# Changes to a minibinder against a Saccharibacillus NYN domain-containing protein

The target is an NYN domain-containing protein from Saccharibacillus.

Target sequence, possibly a single domain: MHYWQIRKYPPLEKGKKPRKKIRTWTSIVDIGNFYYGSLFTEEEYLEIEDKYVEAVNSYLKFLGIDRLELMFLGSDQKTFIEHSQKYPKCYTEEIIEFYYELHGDAFVAGDCIEHAVRLSLREDVSCQMRKERLLFVNCTYDLYMDIGSNQEDRGVIEKIRQSGLYADLWDHECQTNLWEPPKG

Starting binder sequence: MAKLKFRLAGKTFIITLTDEDIERILKAIKDFTEGRAIYSDFVSIFEAAMHDSVSEEVLELLKKNRNSKSVQFDLIRFLSRVERLEDRYAIE

Predicted complex (target, then binder):
């Protein structure tokens, strides 16, 4: 099992410490701010978010997966309500209904996989999306997404890069141990 | 120095980490994964590395939810993000 870090940001220049502040938006809550003299809009957010959704869809197609398990589900309902009121284009009736129907550990298929990915990227929910020993999808903070697969996946990664996202192999020993699913 | 979002048990916190904090966290994770430290769970790793860097509210929340699998996953996400700070831009 190895993992790819998927992100909208170009790689950092080589250095031993974090660089200065990010000069671009990093989260749905940045909608309405200005970046390089331009207003950041819901449409611009969704354009990038859609690339992450398609990255997951590409892995599902590659691996022949039609449903995922949502593990370790956590939710911040106050945050969801605030987001859904502030960003009406991002929060359709379908994703709102999905949020309120989502309980405990669950299986998601079809459009519900997309909804789970979007809510995770927006930090409304936290979970590991997985198919037993085939695929793990972990959305971390700030539009970083880690995808782990047990198959040779460079072809899928090339498609993801062609969409405009960046992908680096992430195979740190400590990181690998942290991401392994709890034995159950 | 890094300011990071940190979700724990359905709440979002901001944590400021010094370079020394980051080094302690990385060492604790490495010692755990290499079998040099006796930690029972990720809560223990976090407490050992972070107790001076987080609020009492965070510490109380960890104590109340020590056996929660979603809290363990919250900590895995945060620790994993700290491991990659050299590869990420600082926020704020």
């Amino acid at each position: 099992m190895h993992y790819w870090q998927i992100r909208k940001y170009p790689p950092l220049e080589k250095g031993k410490k974090p660089r200065k502040k990010i000069r671009t938006w990093t989260s749905i809550v940045d909608i309405g701010n200005f970046y390089y003299g331009s207003l950041f809009t819901e449409e611009e957010y969704l354009e990038i978010e859609d690339k992450y959704v398609e990255a997951v869809n590409s892995y599902l197609k590659f691996l022949g997966i039609d449903r995922l398990e949502l593990m370790f589900l956590g939710s911040d309902q106050k945050t969801f309500i605030e987001h859904s009121q502030k960003y009406p284009k991002c929060y359709t009736e379908e994703i709102i209904e999905f949020y309120y129907e989502l309980h405990g550990d669950a299986f998601v298929a079809g459009d519900c996989i997309e909804h789970a990915v979007r809510l995770s990227l927006r930090e409304d929910v936290s979970c590991q999306m997985r198919k037993e020993r085939l695929l793990f999808v972990n959305c971390t903070y700030d539009l970083y997404m880690d995808i782990g697969s047990n198959q040779e996946d460079r072809g899928v990664i090339e498609k993801i890069r062609q969409s405009g996202l960046y992908a680096d192999l992430w195979d740190h020993e400590c990181q690998t141990n942290l991401w392994e699913p709890p034995k159950g | 120095m890094a300011k990071l979002k940190f979700r724990l048990a359905g709440k979002t916190f901001i944590i400021t980490l010094t370079d020394e904090d980051i080094e302690r966290i990385l060492k604790a994770i490495k010692d755990f994964t290499e079998g040099r430290a006796i930690y029972s769970d990720f809560v223990s790793i976090f407490e050992a590395a972070m107790h001076d860097s987080v609020s009492e509210e965070v510490l109380e929340l960890l104590k109340k939810n020590r056996n929660s699998k979603s809290v363990q996953f919250d900590l895995i996400r945060f620790l994993s993000r700290v491991e990659r700070l050299e590869d990420r831009y600082a926020i704020e």

All structures here are predicted, and every binding outcome is inferred from them rather than measured.

1. Changing Gly10 to Leu, in a binder loop, gives a variant that ranks far worse than the start. The glycine lies against target Ser75 and Asp76 with only glancing contact, and with leucine the binder can no longer be placed reliably. There may be no room for a side chain, or the loop may need a backbone shape that glycine adopts easily. The starting sequence remains the working design.

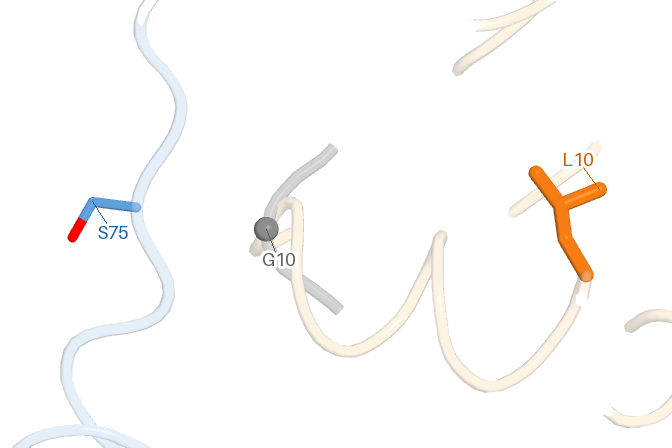
Gly10 to Leu, overlaid on the earlier pose, with the old residue in gray, the new one in orange and target Ser75 in blue. Throughout, dashed lines are the polar contacts of just the one model drawn; the description keeps to bonds found in a majority of the models.

2. Arg77 to Lys in the binder's fourth helix and Tyr89 to Ile in its tail together leave predicted affinity about the same. Lysine keeps arginine's hydrogen bond to the target Cys139 backbone and its packing against target Tyr141 and Trp179, and adds a bond to target Ser126. Isoleucine still meets target Tyr9 and Ile22, trading Leu12 for a backbone hydrogen bond to Tyr144. Binder Arg84 loses its salt bridge to target Asp146, so gains and losses may cancel. Neither change is kept.

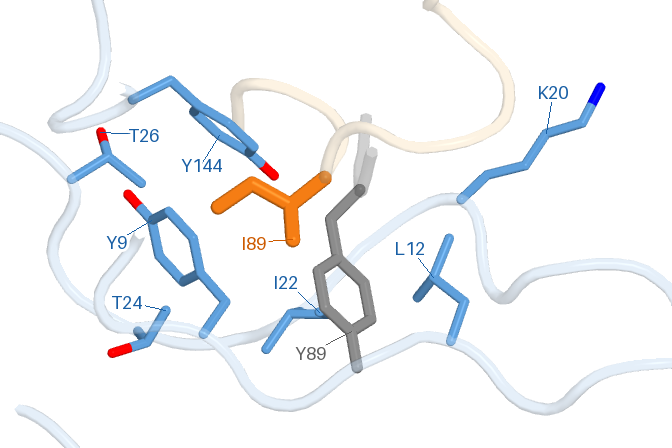
Tyr89 to Ile, among target residues including Tyr9, Leu12, Ile22 and Tyr144.

3. Glu34 to Gln in the first helix, paired with Arg77 to Gly, is predicted to be tolerated. Neither side chain at binder position 34 holds a steady contact. Glycine gives up the bond to target Cys139 and the packing against target Trp179, and only grazes Tyr141. The ranking hardly moves, which suggests that binder Arg77 contributes less than its contacts imply. The working design stays as it is.

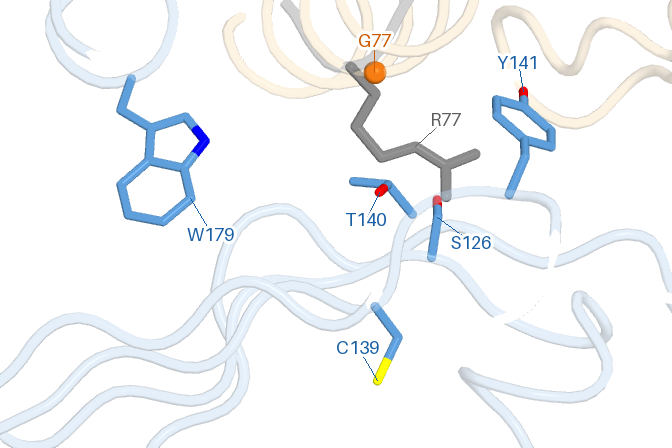
Arg77 to Gly, with target Ser126, Cys139, Thr140, Tyr141 and Trp179.

4. With Lys30 to Val in the first helix and Asp87 to Met in the fourth, the variant ranks level with the working design. The lysine only brushes target Cys174, as the aspartate does target Leu12 and Tyr144. Neither replacement finds a lasting contact, so the added hydrophobic surface apparently has nothing to settle against. Both are set aside.

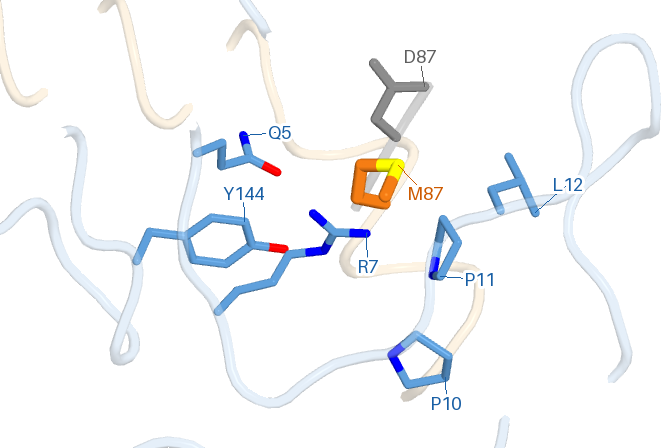
Asp87 to Met, with target residues including Gln5, Arg7, Leu12 and Tyr144.

5. Thr12 to Pro in the second strand and Glu83 to Asp in the fourth helix make no clear difference to predicted affinity. Proline, like threonine, sits at the edge of target Asp76. The shorter acid at binder position 83 leaves target Gln175 to pack against and hydrogen-bond with target His172. Next door, binder Arg84 exchanges its salt bridge with target Asp146 for a bond to target Gln5 and approaches the like charge of target Arg7. This looks like an even trade, and it is not carried forward.

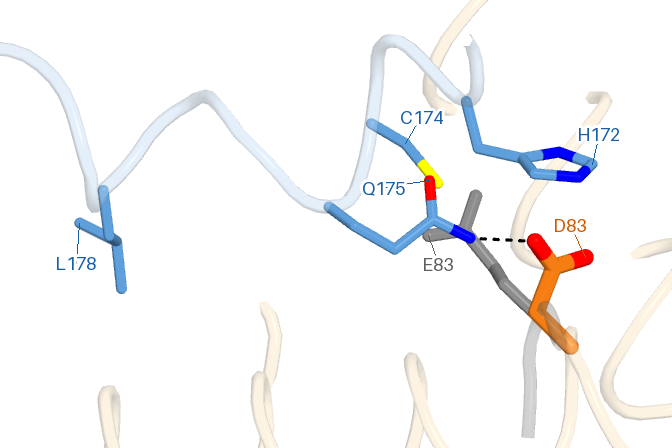
Glu83 to Asp, with target His172, Cys174, Gln175 and Leu178.

6. The variant carrying Phe73 to Asn and Arg88 to Lys, both in the fourth helix, is expected to be a weaker binder. The phenyl ring nestles among target Phe72, Cys127, Gln128, Asn138 and Trp179, whereas asparagine only touches Phe72 and bonds to Gln128. Lysine loses arginine's hydrogen bond to target Thr140 and most of its packing against target Tyr144. A small polar group is plausibly a poor substitute for the ring, but either change could be responsible. Both are dropped.

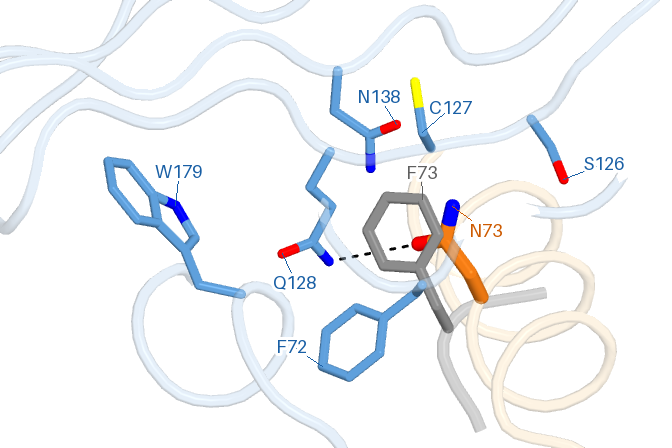
Phe73 to Asn, with target Phe72, Ser126, Cys127, Gln128, Asn138 and Trp179.

7. Phe6 to Met, in the first strand, is predicted to be neutral. Both hydrophobic residues make only marginal contact with target Tyr141, so the interface probably has little to gain or lose here. Binder Ala90 picks up packing against target Lys21 without evident benefit, and the working design keeps its phenylalanine.

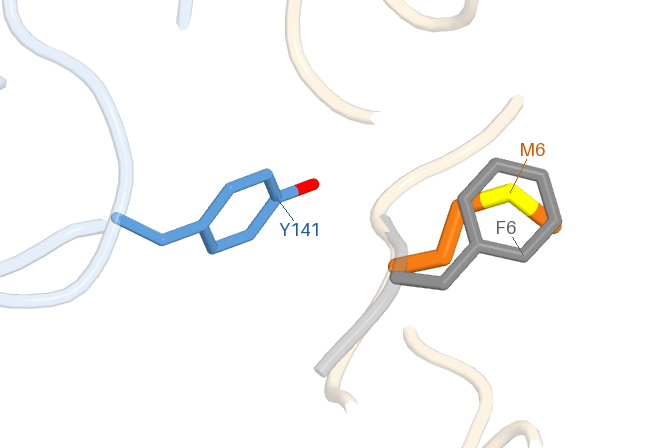
Phe6 to Met, beside target Tyr141.

8. Predicted affinity increases with Ser80 to His in the fourth helix and Tyr89 to Met in the tail. Serine reaches only target Trp179, while the larger histidine lies along Asn177, Leu178 and Trp179 and hydrogen-bonds to the Leu178 backbone. Nearby, binder Leu79 now meets target Leu178, and binder Glu83 bonds to target Thr176. Methionine gives up tyrosine's packing against target Tyr9, Leu12 and Ile22 and merely skims Lys21. A closer fit to this target loop could explain the gain, although the two changes are not tested separately. Both enter the working design.

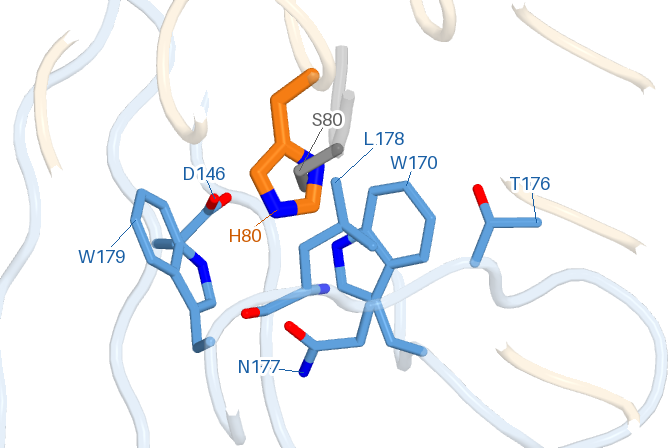
Ser80 to His, with target residues including Thr176, Asn177, Leu178 and Trp179.

9. Phe73 to Leu combined with Arg77 to Glu is predicted to be severely damaging. Leucine retains only a faint contact with target Gln128 where the ring had broad packing. Glutamate replaces arginine's contacts at target Ser126 and Tyr141 with a bond to Asn138 and packing against Thr140. The whole binder shifts, and its Ile29, Thr33 and Leu79 lose contacts at target Thr176 and Leu178. Since position 77 accepted lysine and glycine earlier, loss of the ring is the likelier cause, but the charge reversal may also matter. The variant is discarded.

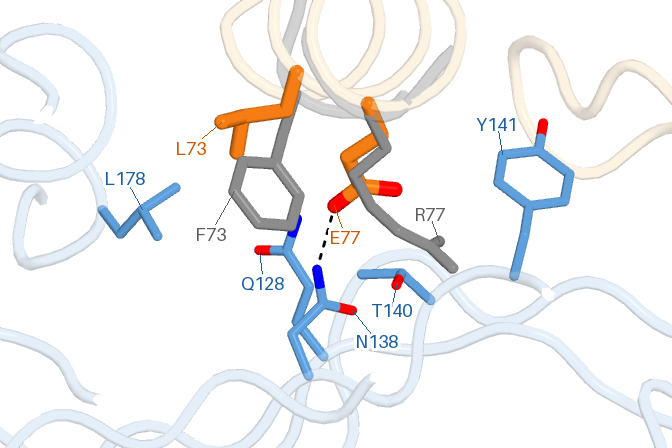
Phe73 to Leu and Arg77 to Glu, with the old binder overlaid on the new pose and target Gln128, Asn138, Thr140, Tyr141 and Leu178.

10. On its own, Glu83 to His ranks worse. In the working design, glutamate rests against target Thr176 and hydrogen-bonds to both its backbone and its side chain. Histidine only grazes target Gln175, and binder Ile29 and Thr33 also let go of target Thr176. The carboxylate, a good hydrogen-bond acceptor, seems to help secure this loop, consistent with aspartate finding its own partner in variant 5. Glutamate stays.

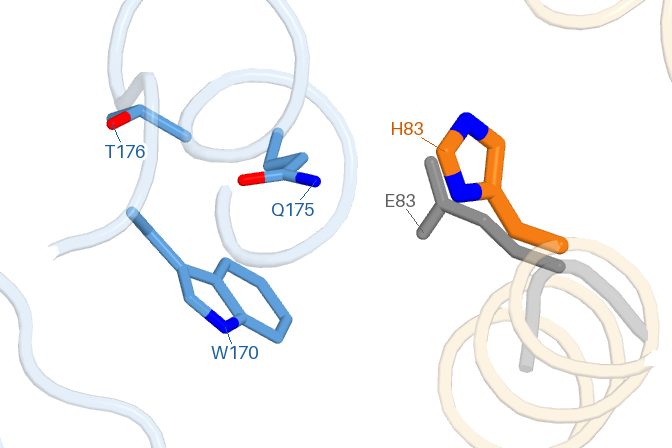
Glu83 to His, with target Trp170, Gln175 and Thr176.

11. When Arg81 to Phe in the fourth helix accompanies Ile91 to Thr in the tail, predicted affinity decreases sharply. Phenylalanine keeps the contact with target Tyr141 and reaches Tyr144, but puts a nonpolar ring against target Asp142 where arginine made a salt bridge. Threonine meets target Tyr9 just as isoleucine does. Farther off, binder Ile29 and Thr33 lose their packing around target Thr176. A bulky ring beside the acid may be a poor fit, though the tail change cannot be cleared. Neither is retained.

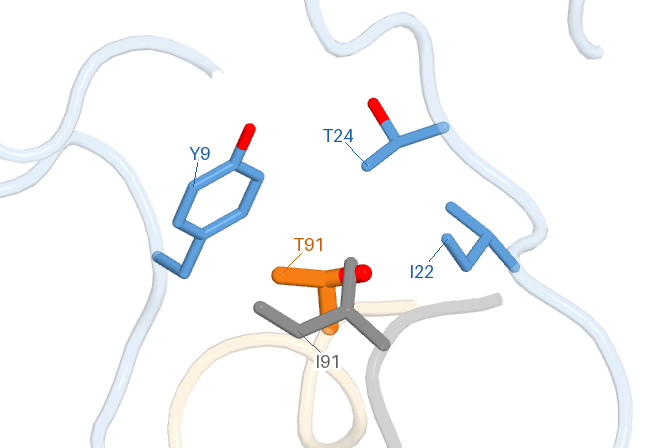
Ile91 to Thr, with target Tyr9, Ile22 and Thr24.

12. Arg7 to Leu, in the binder's first strand, is predicted to be advantageous. Leucine loses arginine's bond to the target Glu123 backbone, keeps the backbone bond to target Tyr141, and packs against target Ser75 as well as Asp76. Binder Thr12 gains hydrogen bonds to target Asp76 and Thr79, and binder Ser70 bonds to the target Phe72 backbone. The shorter side chain may let this edge of the binder seat more closely, outweighing the lost bond between binder His80 and target Leu178. This becomes the working design.

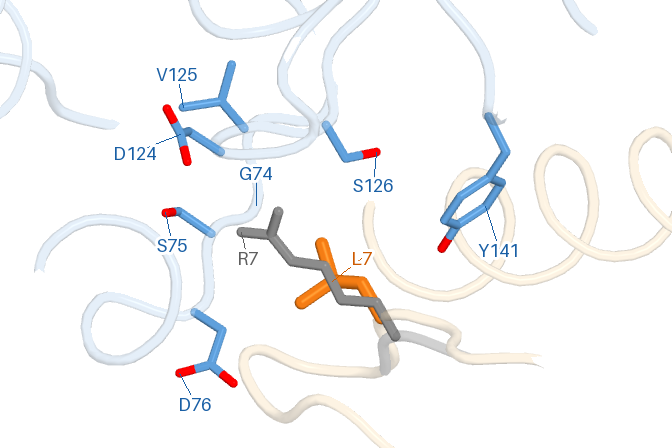
Arg7 to Leu, with target residues including Gly74, Ser75, Asp76 and Tyr141.

13. The tail change Ala90 to Glu leaves the ranking essentially unchanged. Alanine lies against target Lys20 and Lys21, while glutamate only brushes target Arg19. An acid might seem suited to this basic stretch, but no salt bridge forms, perhaps because the tail is mobile and exposed to water. The change is not adopted here.

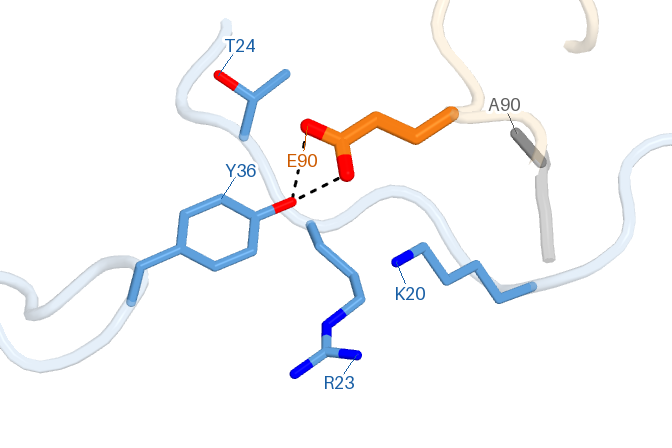
Ala90 to Glu, with the old binder overlaid on the new pose and target Lys20, Arg23, Thr24 and Tyr36.

14. A variant with Arg81 to Gln and, at the binder's last residue, Glu92 to Ser is expected to bind about as well as the working design. Glutamine keeps the packing against target Tyr141 without the salt bridge to Asp142. Serine gives up contact with target Lys21 and a salt bridge to target Arg23, pairing its backbone with that of target Ile22 instead. Both bridges appear dispensable, so the lost charge alone is unlikely to explain variant 11. The working design is unchanged.

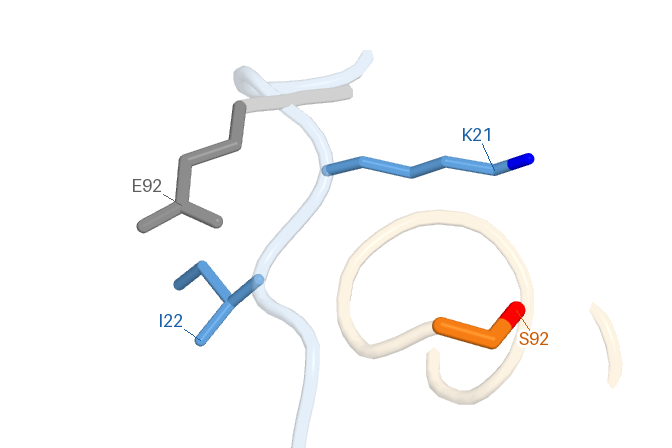
Glu92 to Ser, with the old binder overlaid on the new pose and target Lys21 and Ile22.

15. Arg88 to Ile, at the end of the fourth helix, together with Ala90 to Glu, ranks better. Isoleucine replaces a salt bridge to target Asp142 with packing against both Asp142 and target Tyr9. Glutamate again loses alanine's packing and only skims target Lys21. Elsewhere, binder Thr33, Phe42 and His80 gain contacts with target Thr176, Leu178 and Asn177, respectively. Because Ala90 to Glu alone is neutral on the same design, the gain probably comes from isoleucine, whose nonpolar branch suits a tyrosine neighbor. Both changes are carried forward.

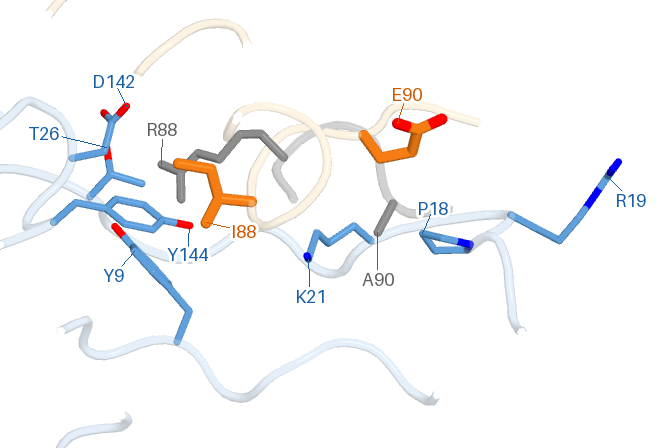
Arg88 to Ile and Ala90 to Glu, with target residues including Tyr9, Lys21, Asp142 and Tyr144.

16. Phe6 to Met, now on the updated working design, has no appreciable effect on predicted affinity. Either residue scarcely reaches target Tyr141, and binder His80 loses its packing against target Asn177 at no evident cost. Phenylalanine is retained.

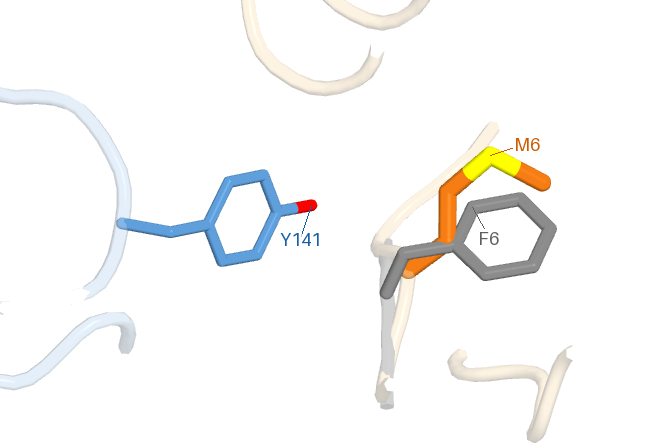
Phe6 to Met, shown with target Tyr141.

The best design overall is variant 15, which carries Arg7 to Leu, Ser80 to His, Arg88 to Ile, Tyr89 to Met and Ala90 to Glu. It ranks far better than the start, and its interface is predicted with confidence.

Final binder sequence: MAKLKFLLAGKTFIITLTDEDIERILKAIKDFTEGRAIYSDFVSIFEAAMHDSVSEEVLELLKKNRNSKSVQFDLIRFLHRVERLEDIMEIE

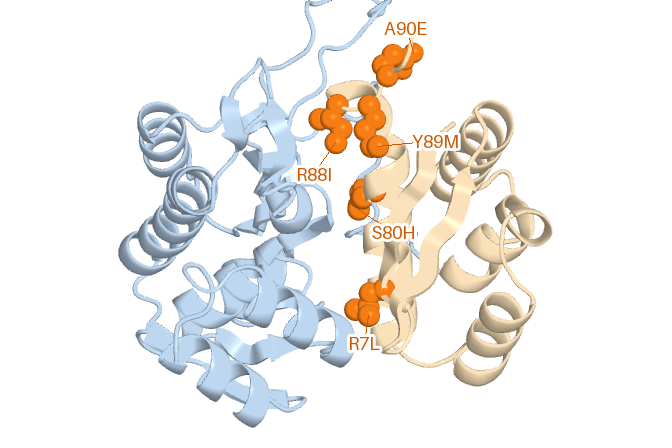
The final complex, with the target in pale blue, the binder in pale orange and the side chains that differ from the start as orange spheres.

The predictions favor an interface carried by the binder's fourth helix. They point to an aromatic ring at position 73, against target Phe72 and Trp179. Along the target loop from Thr176 to Trp179, they favor a residue at 80 that both packs and hydrogen-bonds, as histidine does, and an acid at 83, supported by packing from binder Ile29, Thr33, Phe42, Ile76 and Leu79. At binder positions 7 and 88, branched nonpolar side chains fare better than arginine, even beside target acids. The evidence for positions 73, 80 and 88 comes from paired changes and is less direct.

The predictions argue against leucine in place of binder Gly10, histidine at 83 and, less certainly, a smaller residue at 73 or phenylalanine at 81. Glutamate at 77, lysine at 88 and threonine at 91 appear only in pairs that rank worse, so they also deserve caution. Binder positions 6, 30, 34, 87, 90 and 92 tolerate the replacements tried. Overall, close packing and hydrogen bonds to the target's loops seem to matter more to predicted binding than any one salt bridge.